Substitutions in an antibody Fv against a cryptochrome/DNA photolyase FAD-binding domain-containing protein

The target, from Gemmatimonadota, had this sequence: MSRRGDPPLPPIPPPRDPSALLLDWREFRSRREGMVHAMSGGLWLHRHVWFGRRLAHLVSCDRARLLAWGDRVGLPAERLQYHPLKDPRDGLRREAWHWDLGGPYLPPPR

The starting antibody variable domains were: VH: QVQLVQSGAEVKKPGSSVKVSCKASGYNFKSYFNEWVRQAPGQGLEWMGIIDLGNGKADYNQRFKGRVTITADESTSTAYMELSSLRSEDTAVYYCARIDITLLGDNGLWGQGTLVTVSS VL: DIVMTQTPLSLSVTPGQPASISCRSSQSIDLDIGYSRLHWYLQKPGQSPQLLIYEGSNRLSGVPDRFSGSGSGTDFTLKISRVEAEDVGVYYCMQVGSNTNTFGQGTKLEIK

The site lay mostly on the target's strands. Its Trp50 and Phe51 sat between the two antibody chains, its Arg53 paired with heavy-chain Asp52, and CDR-L1 covered a patch formed by its Trp44, Val59 and several histidines. Numbering is sequential along each chain, and residues given without a chain belong to the target. All structures and outcomes here were predicted computationally, and none was tested experimentally.

The first step, light-chain Tyr35Thr, replaced a CDR-L1 ring that hydrogen-bonded to His57 and His98 and leaned on His83. It was predicted to be harmless but no gain, so the starting design remained the current lead. Threonine still touched His83 and His98, suggesting that the hydrogen bonds were dispensable.

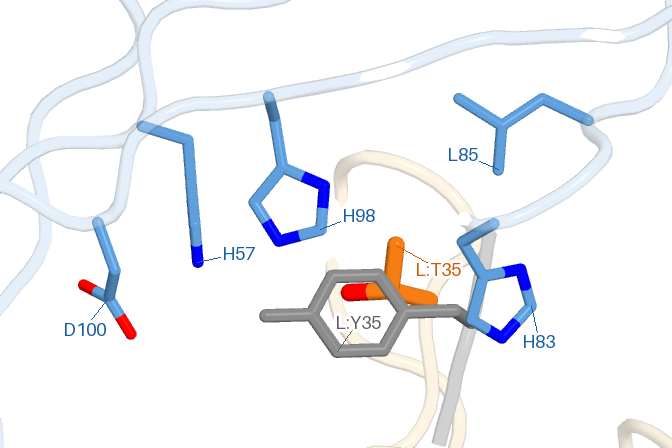
Light-chain Tyr35Thr, with the old side chain gray, the new one orange and target residues, including His57, His83 and His98, blue. Dashes in these pictures mark polar contacts in a single prediction; the discussion ignores those that don't recur across predictions.

Heavy-chain Gly105Arg changed a CDR-H3 residue that had no consistent target contact. The modelled interface improved, and this became the current lead. Arginine hydrogen-bonded to Gln81, its length probably bridging a gap that glycine left open.

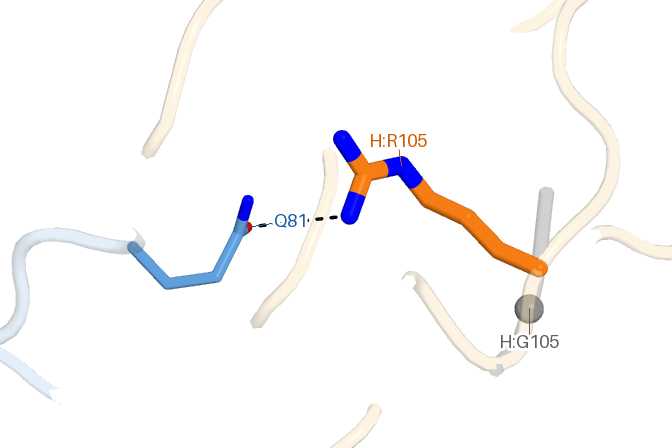
Heavy-chain Gly105Arg beside target Gln81.

Next came heavy-chain Lys57Ile in CDR-H2, where the lysine rested against Gly52. Predicted binding was essentially unchanged, and lysine stayed. Isoleucine made no lasting contact, so the touch on Gly52 apparently counted for little.

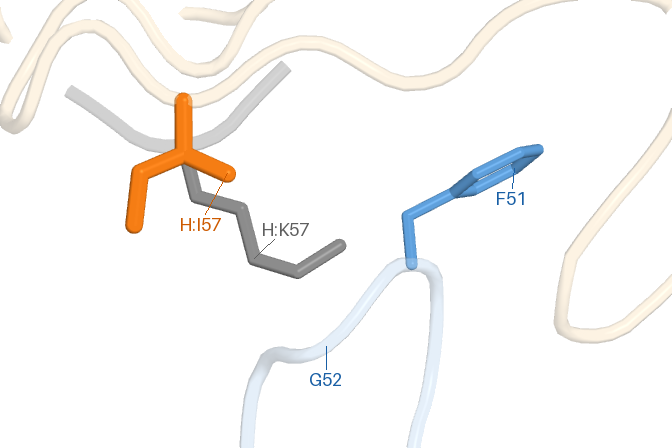
Heavy-chain Lys57Ile with target Phe51 and Gly52.

Light-chain Gly97Val altered a CDR-L3 residue whose backbone hydrogen-bonded to Trp50. The modelled interface held level, and the substitution was not kept. Valine only grazed Trp50, and the neighbouring backbone bond to Phe51 also disappeared, perhaps offset by heavy-chain Ile50 meeting Trp50 again.

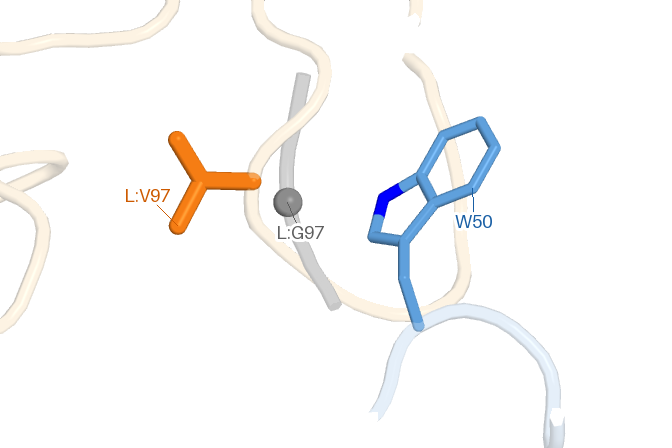
Light-chain Gly97Val beside target Trp50.

The following step paired heavy-chain Leu103Ser with light-chain Asn101Ile; the leucine had touched Leu9 and the asparagine Phe51. Together they were predicted to boost binding, and both entered the current lead. Serine lay against the target's Asp100, while isoleucine reached Trp50 as well as Phe51. A small polar group plausibly suits the carboxylate, and a hydrocarbon the aromatic pair, but neither substitution was tried alone.

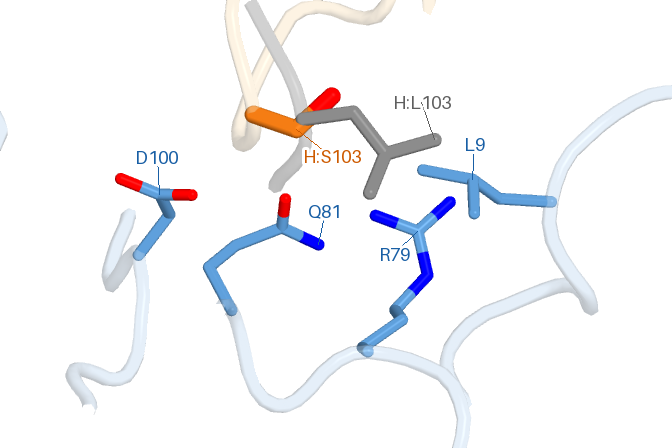
Heavy-chain Leu103Ser with target Leu9, Arg79, Gln81 and Asp100.

Light-chain Ile33Leu and light-chain Ile101Phe were then combined. The first isoleucine nestled among Trp44, His46, His57, Val59 and His98, and the second against Trp50 and Phe51. The modelled interface deteriorated sharply, and the pair was dropped. The antibody shifted on the target, and leucine lost His46 and His98, although phenylalanine kept both aromatic partners. Either new shape might have forced the movement.

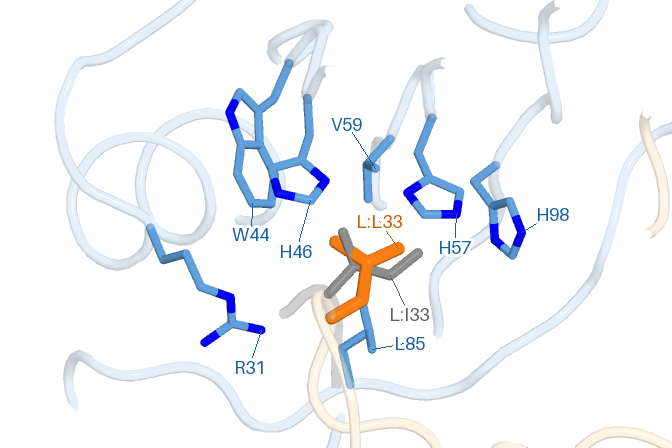
Light-chain Ile33Leu amid target residues including Arg31, Trp44, His46, His57 and His98.

Light-chain Ile33Leu was also tried alone in that histidine-rich patch. It was predicted to be harmful, though less so than the pair, and isoleucine stayed. Leucine again missed His46 and His98, suggesting that the patch prefers branching close to the backbone. The phenylalanine probably accounted for the pair's extra loss.

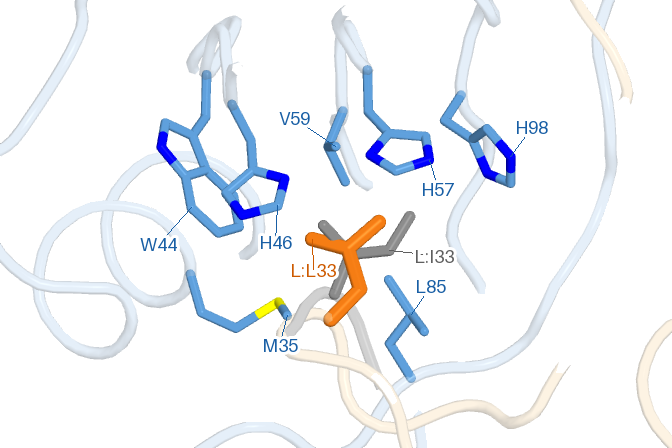
Light-chain Ile33Leu amid target residues including Met35, Trp44, His46, Val59 and His98.

Heavy-chain Gly54Glu came with light-chain Tyr54Ile. The glycine had only brushed Arg53, and the framework tyrosine had no regular target partner. The combination was predicted to destabilize the complex and was set aside. Glutamate formed a salt bridge with Arg53, but light-chain Asp32 lost its backbone bond to Arg31. Losing glycine's flexibility or tyrosine's support of nearby loops may have outweighed the bridge; the two effects could not be separated.

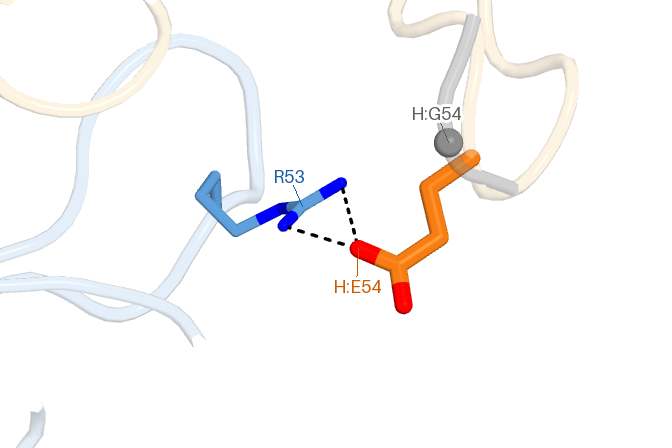
Heavy-chain Gly54Glu beside target Arg53.

Light-chain Ile101Trp revisited the residue lying against Trp50 and Phe51. It was predicted to diminish binding and was discarded. Tryptophan touched both rings, but heavy-chain Ile99 lost Trp50. As with phenylalanine, a bulky aromatic may have crowded the place where the two chains met the target.

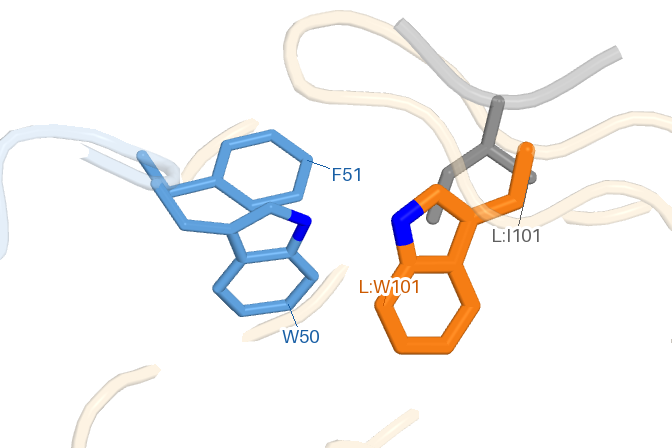
Light-chain Ile101Trp with target Trp50 and Phe51.

In CDR-L2, light-chain Leu60Glu replaced a leucine touching Gly5 and Asp6. The prediction hardly moved, and the current lead stood. Glutamate made no persistent contact, so this hold on the target's N-terminal loop seemed peripheral.

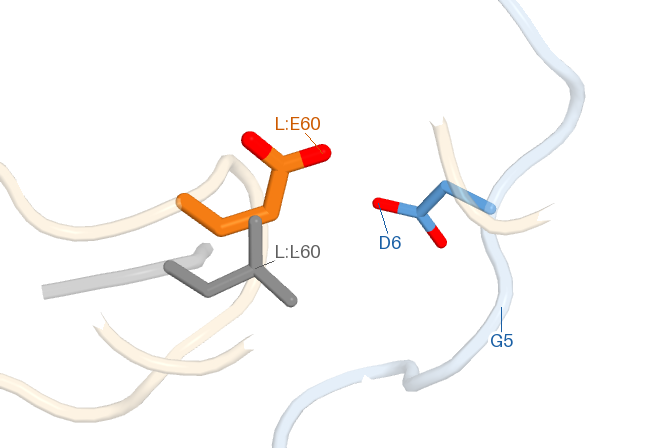
Light-chain Leu60Glu with target Gly5 and Asp6.

Light-chain Ser98Phe changed a residue joined to Phe51 by a hydrogen bond between backbones. It was predicted to be neutral and was not carried forward. Phenylalanine merely skimmed Trp50, but light-chain Asn99 picked up a bond to the Phe51 backbone, possibly compensating.

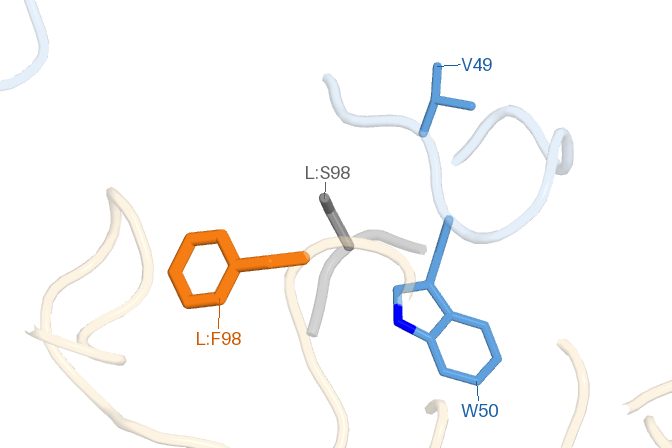
Light-chain Ser98Phe with target Val49 and Trp50.

Heavy-chain Gly108Glu placed an acid where a CDR-H3 glycine had lightly touched Arg4 and Gly5. The modelled interface deteriorated, so glycine was retained. Glutamate met Pro8 and hydrogen-bonded to the Leu9 backbone, while heavy-chain Thr102 lost the target's Asp100 and Leu101. The loop may have traded useful strand contacts for less valuable ones at the edge.

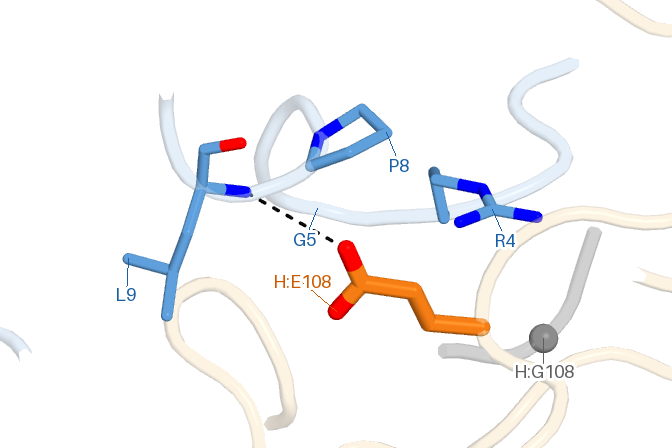
Heavy-chain Gly108Glu with target Arg4, Gly5, Pro8 and Leu9.

Another step joined heavy-chain Ser103Asn to light-chain Asp32Gly. The serine had touched the target's Asp100, and the CDR-L1 aspartate had hydrogen-bonded to His46 and, through its backbone, to Arg31. The pair was predicted to diminish binding greatly and was rejected. Asparagine only brushed Leu9 and Asp100, and glycine held nothing. Loss of the aspartate's polar anchoring was a likely cause, though asparagine may have contributed.

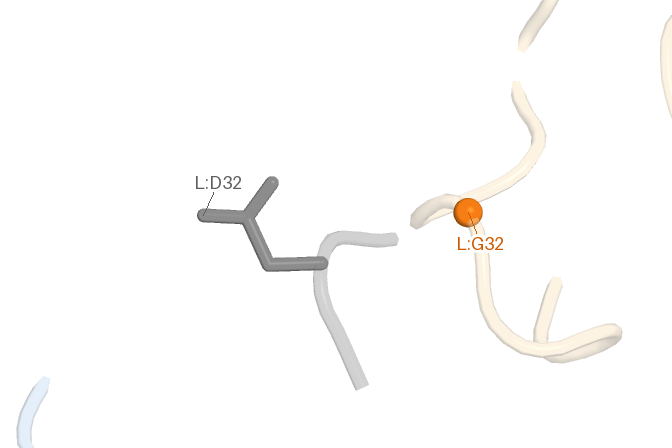
Light-chain Asp32Gly, with the old binder overlaid on the new pose and no target residue near enough to draw.

Heavy-chain Thr102Leu replaced a CDR-H3 residue in contact with the target's Ile12, Asp100 and Leu101. It was predicted to stabilize the complex and joined the current lead. Leucine kept those partners and added Gly102, probably filling this partly hydrophobic spot more completely. Elsewhere, heavy-chain Lys57 gained hydrogen bonds to Phe51 and Arg53.

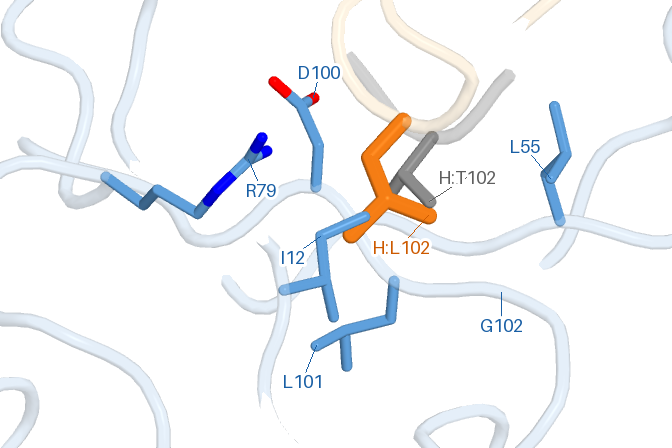
Heavy-chain Thr102Leu among target residues including Ile12, Asp100, Leu101 and Gly102.

Light-chain Asp32Ile exchanged an aspartate that now formed a salt bridge with Arg31 alongside its hydrogen bond to His46. The substitution was predicted to be harmful, and aspartate stayed. Isoleucine touched both residues but could make neither polar interaction, suggesting that filling the space was not enough.

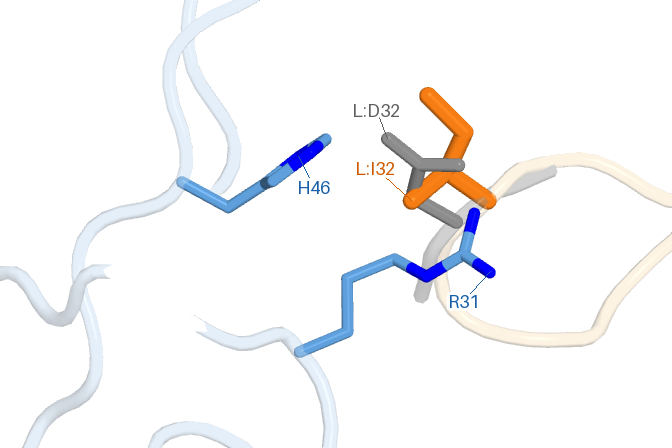
Light-chain Asp32Ile with target Arg31 and His46.

Heavy-chain Ser103Ala trimmed a serine that by then only grazed Leu9 and Asp100. Predicted binding stayed about the same, and the current lead was retained. Alanine made similarly faint contacts, adding Arg79, so the hydroxyl appeared unnecessary.

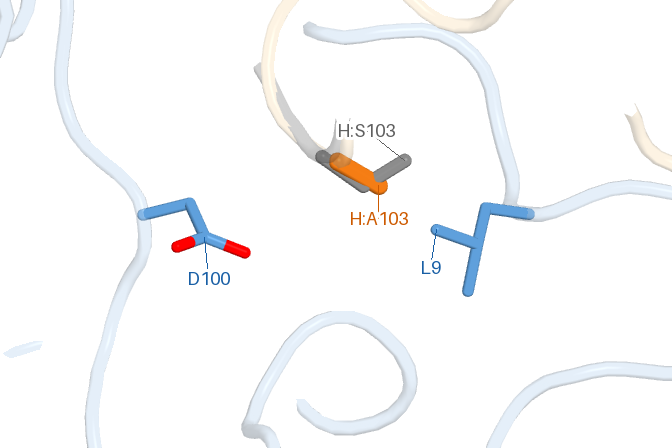
Heavy-chain Ser103Ala with target Leu9 and Asp100.

The best design carried heavy-chain Thr102Leu, Leu103Ser and Gly105Arg, together with light-chain Asn101Ile. Its interface was confidently modelled and was predicted to be far better than that of the starting design.

Its sequence was: VH: QVQLVQSGAEVKKPGSSVKVSCKASGYNFKSYFNEWVRQAPGQGLEWMGIIDLGNGKADYNQRFKGRVTITADESTSTAYMELSSLRSEDTAVYYCARIDILSLRDNGLWGQGTLVTVSS VL: DIVMTQTPLSLSVTPGQPASISCRSSQSIDLDIGYSRLHWYLQKPGQSPQLLIYEGSNRLSGVPDRFSGSGSGTDFTLKISRVEAEDVGVYYCMQVGSNTITFGQGTKLEIK

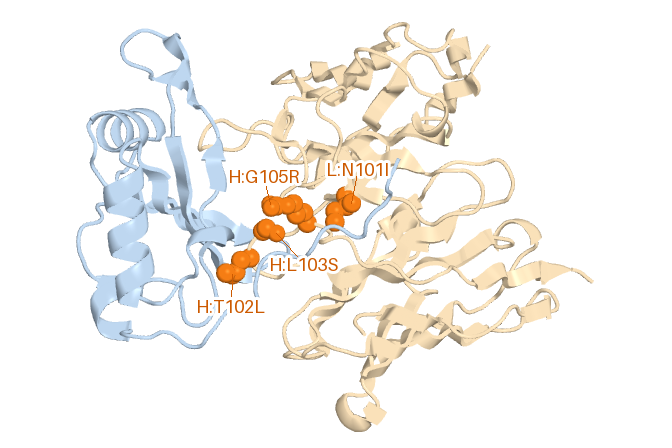
The whole final complex, with the target pale blue, the binder pale orange and side chains that differ from the start as orange spheres.

Against this target, the predictions favor well-fitted aliphatic side chains: isoleucine at light-chain 33 in the Trp44 and histidine patch, leucine at heavy-chain 102 against Ile12 and Leu101, and isoleucine at light-chain 101 by Trp50 and Phe51, although that gain came only as part of a pair. They also favor polar partners nearby, namely aspartate at light-chain 32 for Arg31 and His46, and arginine at heavy-chain 105 for Gln81. At heavy-chain 103, a small serine or alanine serves about equally well. They argue against leucine at light-chain 33, large aromatics at light-chain 101 and removing the acid at light-chain 32. They also caution against replacing the glycines at heavy-chain 108 and, less certainly, 54 with glutamate, where attractive new contacts came with a poorer modelled interface overall.